# Substitutions in a nanobody against a Bacillus HAD hydrolase-like protein

The starting design was a 114-residue nanobody (VHH), modelled against a HAD hydrolase-like protein from Bacillus, possibly just one domain of it. All structures and effects on binding here are a model's best guesses, not measurements.

Target sequence: MKQYVIFDFDGTLADSQEVAVQSINQLAGKYGFPQVDREGFSKVMKDSATLEDFSLIANEFYSLYKESLNQIRLFDGMKDVLLQLHEQGYGIAVISSNEESNIRAYFATQGLEFITDIYTSSNLFGKDEMLNQFSDKYKVAKNDLLYVGDEVRDIQACHRCGVSVVWVPWGYAEEGHIRPEKPTYKAKTPADILMYAKQMTSNVKA

Starting nanobody: QVQLQESGGGLVQAGGSLRLSCAASGSDYPYFFMGWYRQAPGKQREFVAISLGKLTDYAGSVKGRFTISRDNAKNTVYLQMNSLEPEDTAVYYCNVLDLEGNYWGQGTQVTVSA

Modelled complex:
Amino acid sequence: MKQYVIFDFDGTLADSQEVAVQSINQLAGKYGFPQVDREGFSKVMKDSATLEDFSLIANEFYSLYKESLNQIRLFDGMKDVLLQLHEQGYGIAVISSNEESNIRAYFATQGLEFITDIYTSSNLFGKDEMLNQFSDKYKVAKNDLLYVGDEVRDIQACHRCGVSVVWVPWGYAEEGHIRPEKPTYKAKTPADILMYAKQMTSNVKA
Amino acid sequence: QVQLQESGGGLVQAGGSLRLSCAASGSDYPYFFMGWYRQAPGKQREFVAISLGKLTDYAGSVKGRFTISRDNAKNTVYLQMNSLEPEDTAVYYCNVLDLEGNYWGQGTQVTVSA
Repeated sequence: MKQYVIFDFDGTLADSQEVAVQSINQLAGKYGFPQVDREGFSKVMKDSATLEDFSLIANEFYSLYKESLNQIRLFDGMKDVLLQLHEQGYGIAVISSNEESNIRAYFATQGLEFITDIYTSSNLFGKDEMLNQFSDKYKVAKNDLLYVGDEVRDIQACHRCGVSVVWVPWGYAEEGHIRPEKPTYKAKTPADILMYAKQMTSNVKA
Repeated sequence: QVQLQESGGGLVQAGGSLRLSCAASGSDYPYFFMGWYRQAPGKQREFVAISLGKLTDYAGSVKGRFTISRDNAKNTVYLQMNSLEPEDTAVYYCNVLDLEGNYWGQGTQVTVSA
């Protein structure tokens, strides 16, 4: 049975916070809501349910984001992790609140077009529902999935649906907010994701 | 520390109207958004309406019947609820986000009788 490693995009693969802050601040100027700095943006992002309720501006935000794709880099070491997972026969997918077209365009610039399983949420779906749909679509047991994310809501969603989660400390969330959520694993470096992928088990129900 | 004062709930017949108010006080920071959520017995809390600067958005089930507005000088958000249906029966919660935190009111009961 094929095992999958499933990644969030922003804050996990892509070092995109500066572009995100720039994009939301352009909308803040246009619509008259407060500007944020990097710290303020991180505080707002820790309450992820609020951002899901902003679907009205999501298309405009991601259009601005798309204009700045050339400013976005992968976090150091993450390209090598994706290439090694691919070479080792793991399925690779992305589940993200970003737009699918942004992620595909970015991967094309990085030589990562082999990653075709890209699923983006509407504001009506949490990541737990998307993980359940992924498991059903590919006929993959939850124990054969490993999620990699950077925020509190990633951990909570994975726990709700029974998927092991790797928290990456280089993303948007502070460890103090993450620790009470008890992620399955913590990556000290990107290479740790490869180690945790090898620890997945394919279970036959007892 | 933000304090939220909700008012305007109560009992109303189907087809009727209510206006909810929520005044926010105690913030040293500009608020980011103000909004309304609701929770019916045995159900999850659900989004109703949100005001973010000049933008507003609504849950599909209330669009066209409910109107959110705000008075920035008073840090007060309103929810005008028209054409109320029994399915609108819930505790309605005010929600305010400033740059320091995300705050919730204690809730106000809205009951719509058939």

Residues are numbered sequentially along each chain, not by an antibody scheme. In CDR1, P30 and F32 rested on target P34, F32 also reached target V36, and F33 lay against target T50. In CDR2, I50, L52, L55 and D57 together covered target Y31, F33, F54, L56 and I57, while K54 formed a backbone-to-backbone hydrogen bond with target Y31.

Framework residues Y37 and F47 met target D53. In CDR3, L97 touched target V44, E100 formed a salt bridge with target K43, and N102 hydrogen-bonded to target D47.

Each variant was compared with the parent sequence, the best design up to that point. Substitutions always refer to the nanobody.

## Y31F + D57S

Y31F + D57S was predicted to impair binding. The nanobody's Y31 in CDR1 had only grazed target P34, while D57 in CDR2 had packed against target L56. Shortening the aspartate may have cost that contact, but the variant had no reliable pose in which to check. The parent was kept.

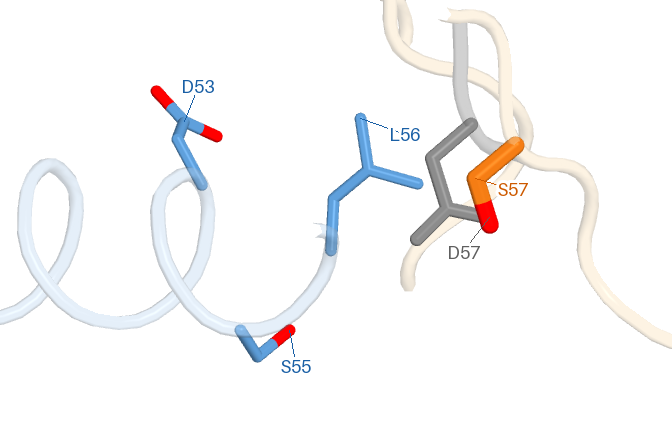
D57S beside target D53, S55 and L56, with the old side chain in gray, the new one in orange and target residues in blue. Dashes in these pictures mark polar contacts in a single prediction; the text counts only contacts that most of the models share.

## F33W + T56S

The model predicted that F33W + T56S would improve binding. In CDR1, the larger indole packed against target V44 and D53, whereas phenylalanine had met target T50. Position 56 in CDR2 skimmed target L56 both before and after.

Nearby, Y37 picked up target T50, L52 reached target L56, F47 moved from target D53 to E52, and L55 lost target I57. Tryptophan made the more visible change, though neither substitution was tested alone. Both entered the parent sequence.

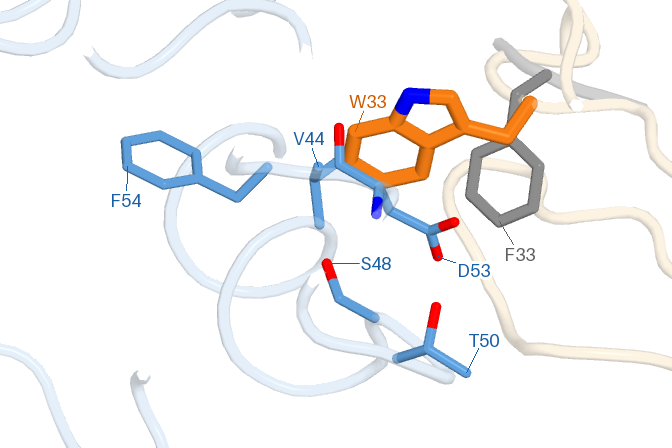
F33W among target V44, S48, T50, D53 and F54.

## L97V

On its own, L97V was predicted to improve binding. This CDR3 leucine had been resting against target D47, and the shorter valine met target V44 and S48 instead. W33 gained target M45, Y37 hydrogen-bonded to target E52, and N102 bonded to the backbone of target S48, although L52 and D57 left target L56. A smaller side chain may have let the surrounding residues settle more favorably. V97 was carried forward.

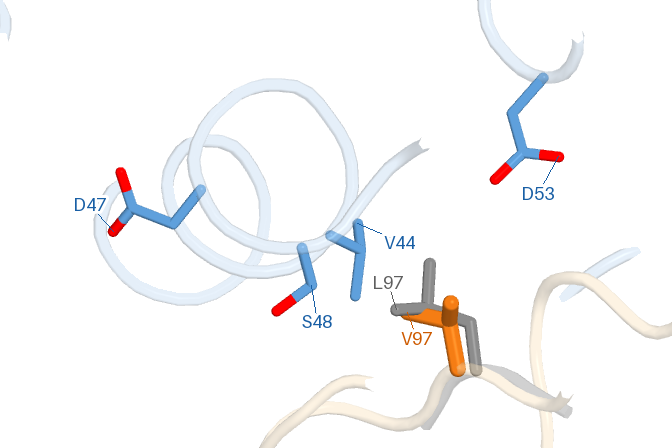
L97V with target V44, D47, S48 and D53.

## L55K

Predicted binding was greatly impaired by L55K. The CDR2 leucine had packed against target Y31 and L56, and the lysine variant could not be placed with confidence. This parent may have depended on that compact hydrophobic contact, which a flexible, charged side chain would not easily reproduce. The substitution was set aside.

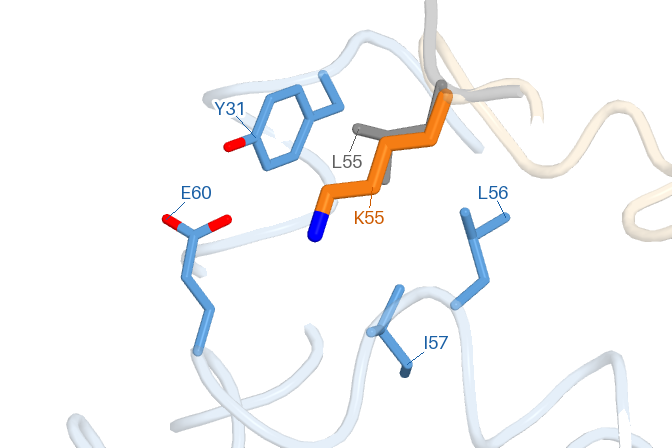
L55K overlaid on the parent's pose, near target Y31, L56, I57 and E60.

## L52W + K54I + L99V

Together, L52W + K54I + L99V were predicted to impair binding severely, and no dependable pose emerged. In CDR2, L52 had packed on target F33 and K54 had paired with the backbone of target Y31. In CDR3, L99 had covered target G40 and V44. A bulky indole, a branch next to the bonded backbone or a shortened hydrophobe could each have been responsible. None was retained.

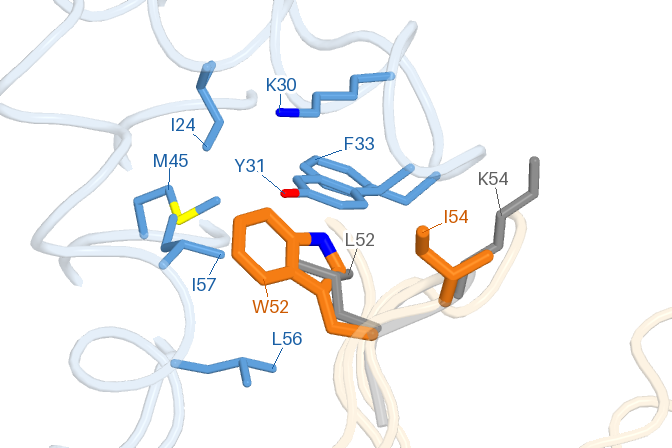
L52W and K54I superposed on the parent complex, near target K30, Y31, F33 and I57.

## Y31F + W33F + N102S

Y31F + W33F + N102S impaired predicted binding. W33 had hydrogen-bonded to the backbone of target V44 and packed against target M45, A49, D53, L56 and I57. Phenylalanine, which has no ring NH to donate, met target T50 and F54 instead.

In CDR3, the shorter S102 lost asparagine's hold on target S48, while position 31 still just brushed target P34. Y37 also lost its bond to target E52, and L55 left target L56. The lost hydrogen bonds offered a plausible explanation, and the parent stayed.

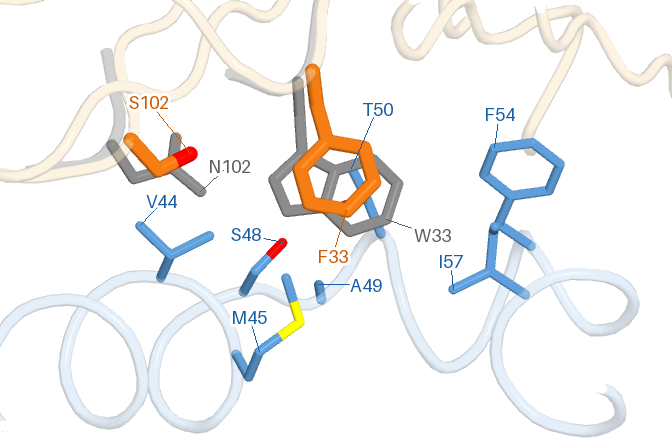
W33F and N102S with target V44, M45, S48, T50 and F54.

## I50V + G53A + G101S

A large impairment of binding was predicted for I50V + G53A + G101S. I50 had packed against target D53. G53 in CDR2 lay lightly against target Y31, G32 and F33, and G101 in CDR3 was close to target S48. Glycine permits tight approaches and unusual backbone angles, so even small replacements might have disturbed these loops. With no trustworthy pose the cause remained open, and the variant was dropped.

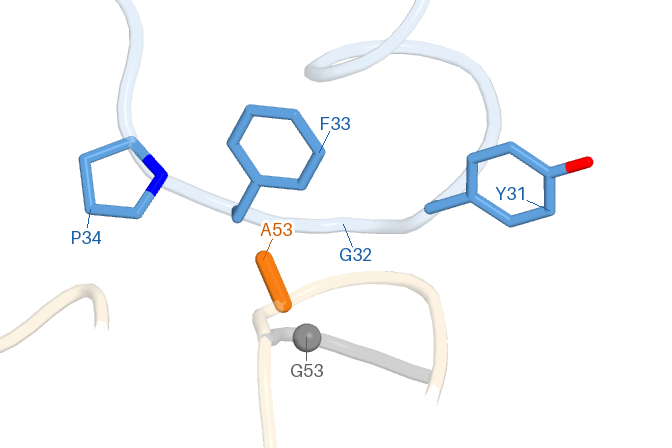
G53A laid onto the parent's pose, facing target Y31, G32, F33 and P34.

## E100Y

E100Y was predicted to impair binding. By now this CDR3 glutamate had no consistent target contact. Tyrosine hydrogen-bonded to target D37, packed along target E39, G40 and K43, and bonded to that lysine through its backbone.

However, Y37 lost its hydrogen bonds to target T50 and E52, and N102 lost its bond to target S48. The new contacts apparently came at the expense of more useful ones, so E100 remained.

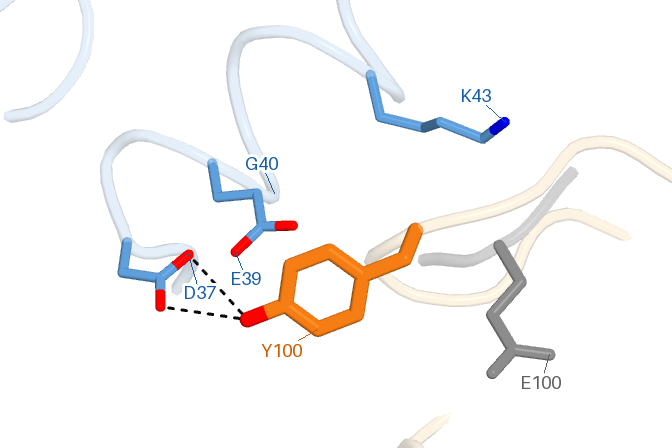
E100Y beside target D37, E39, G40 and K43.

## F32Y + W33F + L55K

The combination F32Y + W33F + L55K was predicted to improve binding. In CDR1, Y32 preserved the ring's packing on target F33, P34, V36 and V44 and added a hydrogen bond to the backbone of target Q35. The nanobody's F33 had a smaller footprint than tryptophan but met target V44, M45 and D53. K55 still lay against target Y31 and L56, and its amine formed a salt bridge with target E60. I50 lost target D53.

L55K had fared badly alone, and W33F had belonged to an unfavorable variant, so their effects seemed to depend on the accompanying residues. All three joined the parent sequence.

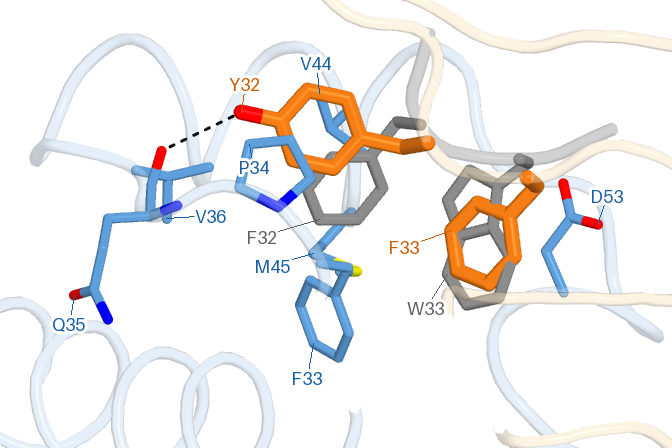
W33F and F32Y against target F33, P34, Q35, V36, V44, M45 and D53.

## F33V + G53W

With F33V + G53W, binding was predicted to be strongly impaired. Valine removed the ring that had reached target V44, M45 and D53, while tryptophan added bulk where glycine had approached target residues 31 to 33. A gap at one site and crowding at the other were both plausible, though the model settled on no convincing arrangement. The parent was unchanged.

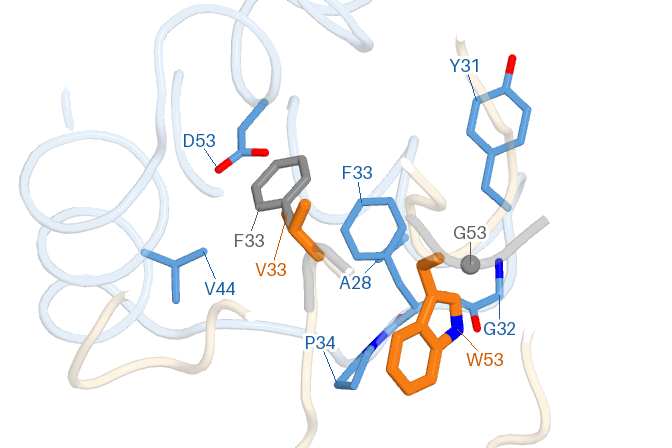
F33V and G53W overlaid on the parent's pose, near target Y31, G32, F33, V44 and D53.

## P30A + Y32Q

P30A + Y32Q was predicted to impair binding markedly and left the nanobody's placement uncertain. Both CDR1 residues had rested on target P34, and Y32 had also bonded to target Q35. Alanine lacks proline's rigidity, and glutamine can form hydrogen bonds but offers no aromatic face, so the loop may have lost both shape and packing. The pair was discarded.

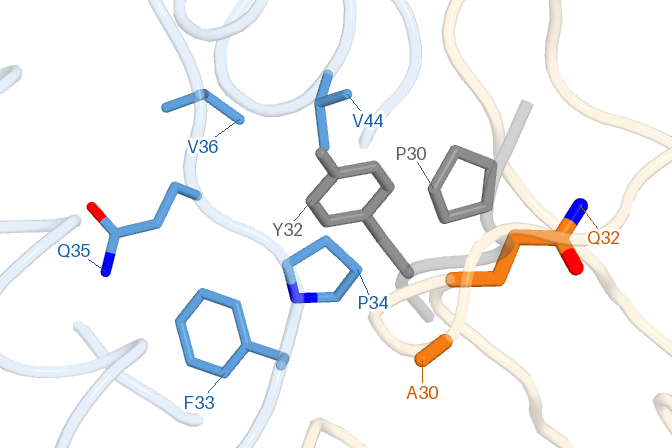
Y32Q and P30A superposed on the parent complex, with target F33, P34, Q35, V36 and V44.

## F33L + L52I

Predicted binding was also heavily impaired by F33L + L52I, with no credible pose. Leucine replaced the flat ring against target V44, M45 and D53, and isoleucine moved the branch point of the side chain touching target F33. Both positions stayed hydrophobic, which suggested that shape mattered at one or both. Neither substitution was kept.

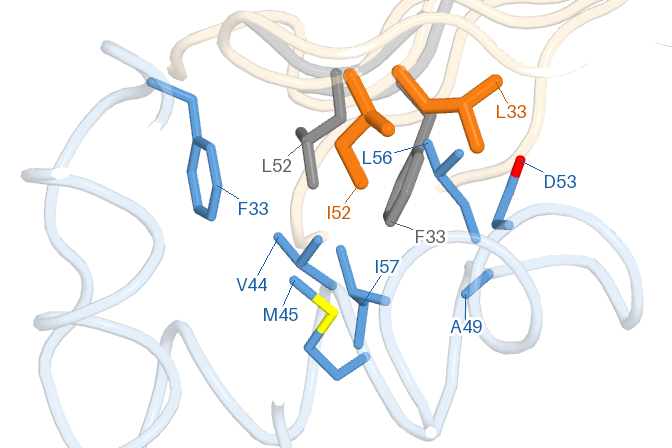
F33L and L52I laid onto the parent's pose, near target F33, V44, M45 and D53.

## F33L + I50V + S56T

For F33L + I50V + S56T, the prediction was again greatly impaired binding. Besides removing the ring at 33, the variant shortened I50, which now packed on target L56, and restored the original threonine at the weakly contacting position 56. It yielded no firm pose and was rejected. Loss of the aromatic ring was a recurring suspect, although it was never isolated.

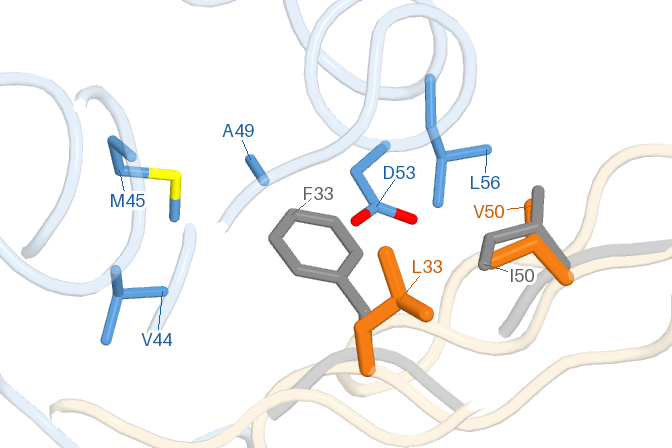
F33L and I50V overlaid on the parent complex, with target V44, M45, D53 and L56.

## S51K + S56I + G101F

S51K + S56I + G101F was expected to impair binding sharply. The two CDR2 serines had only brushed target L56, and G101 had made similarly faint contact with target S48. Enlarging all three might have crowded the interface or distorted the loops, but those light contacts explained little and the new pose was unresolved. The parent stood.

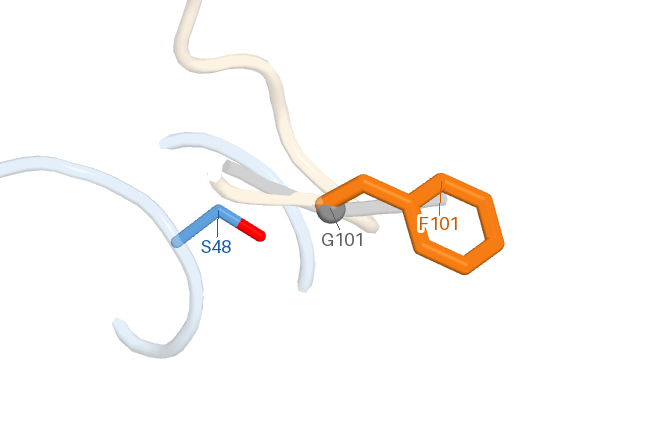
G101F superposed on the parent's pose, next to target S48.

## K54Y + N95H + G101L

The model predicted that K54Y + N95H + G101L would impair binding considerably. K54 had packed and backbone-bonded against target Y31, while N95 in CDR3 lay near target T50 and D53, and G101 near target S48. Tyrosine could in principle keep the backbone bond, so added bulk at any of these sites was a possible cause. The variant lacked a reliable pose and was not taken forward.

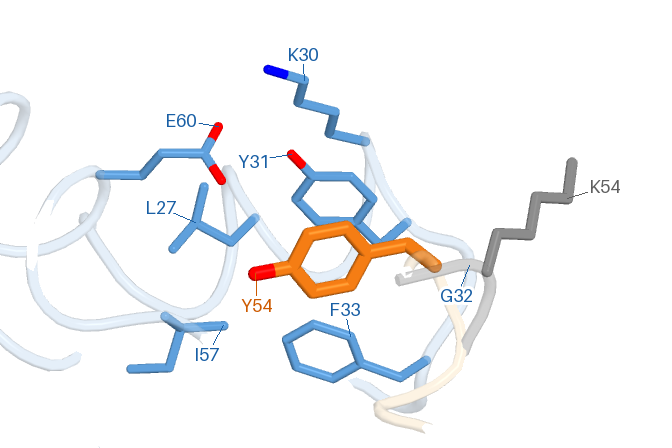
K54Y laid onto the parent complex, near target K30, Y31, G32 and E60.

## Y32P + L52S + G53K

Binding was predicted to be badly impaired by Y32P + L52S + G53K. The variant removed the tyrosine spanning target P34 and its neighbors, shrank the leucine on target F33, and put a long, charged side chain beside target G32. All three faced the same target loop, so that part of the interface was probably disrupted. No clear pose resulted, and the parent was retained.

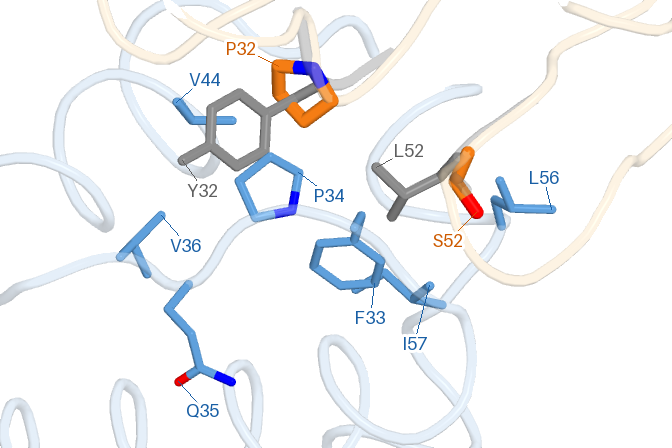
Y32P and L52S overlaid on the parent's pose, with target F33, P34, Q35, V36 and L56.

## S56F + D98L

S56F + D98L greatly impaired predicted binding. The bigger F56 found no lasting partner, where serine had grazed target L56. In CDR3, D98 had been near target V44 and S48, but L98 made a backbone hydrogen bond to target S121, outside the usual site, and Y37 lost its bond to target E52. This hinted at a shifted pose rather than useful hydrophobic packing. Both substitutions were left behind.

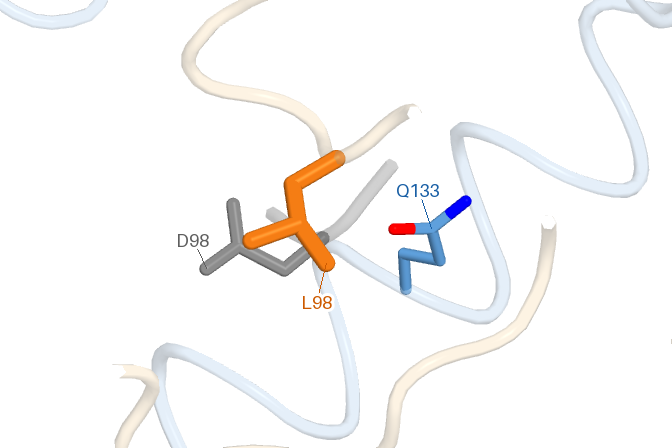
D98L near target Q133, with the parent nanobody laid onto the variant's pose.

## Y32F

Y32F alone was predicted to impair binding substantially. Phenylalanine still packed on target F33, P34, V36 and V44, but without the hydroxyl it lost the bond to the backbone of target Q35. The nanobody's F33 also left target V44 and M45, and Y37 lost target E52, although I50 regained target D53.

This single reversion isolated the value of the hydroxyl in this parent, where it probably helped position the neighboring residues too. Y32 was kept.

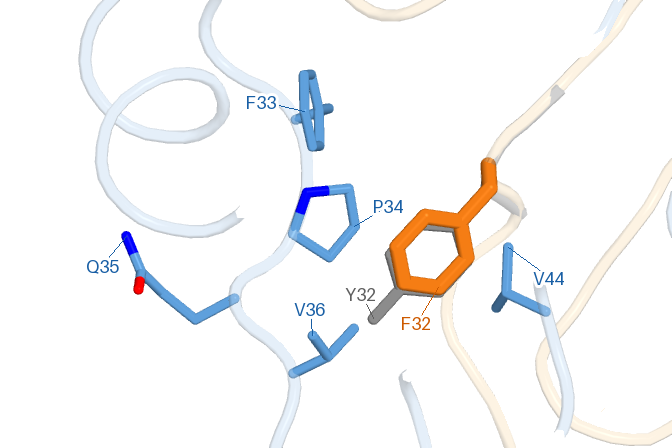
Y32F with target F33, P34, Q35, V36 and V44.

## The final design and what the target favors

The best design came from F32Y + W33F + L55K and differed from the start by F32Y + L55K + T56S + L97V, position 33 having returned to phenylalanine. Its predicted binding was much improved over the start, with moderate confidence in the modelled interface.

Final nanobody: QVQLQESGGGLVQAGGSLRLSCAASGSDYPYYFMGWYRQAPGKQREFVAISLGKKSDYAGSVKGRFTISRDNAKNTVYLQMNSLEPEDTAVYYCNVVDLEGNYWGQGTQVTVSA

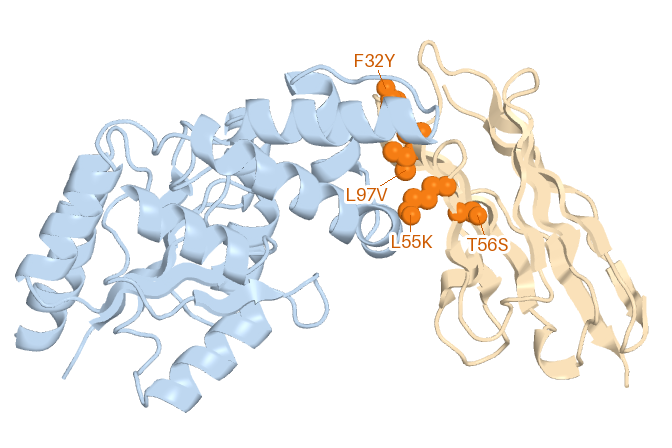
The final complex, with the target in pale blue, the nanobody in pale orange and side chains that differ from the start as orange spheres.

The predictions favor tyrosine at nanobody position 32, with its ring on target F33, P34, V36 and V44 and its hydroxyl reaching the Q35 backbone. They favor an aromatic residue at 33 against target V44, M45 and D53, and the compact valine at 97 beside target S48. Lysine at 55 can span target Y31 and L56 to reach E60, but it was favorable only alongside Y32 and F33.

Around these, the favored design keeps P30, I50, L52 and L99 for nonpolar packing, along with hydrogen bonds from K54 to target Y31, Y37 to target T50 and E52, and N102 to target S48. The predictions argue against trading those bonds for new peripheral contacts. More tentatively, since these changes came only in combinations, they disfavor removing the ring at 33 or enlarging G53, S56 and G101.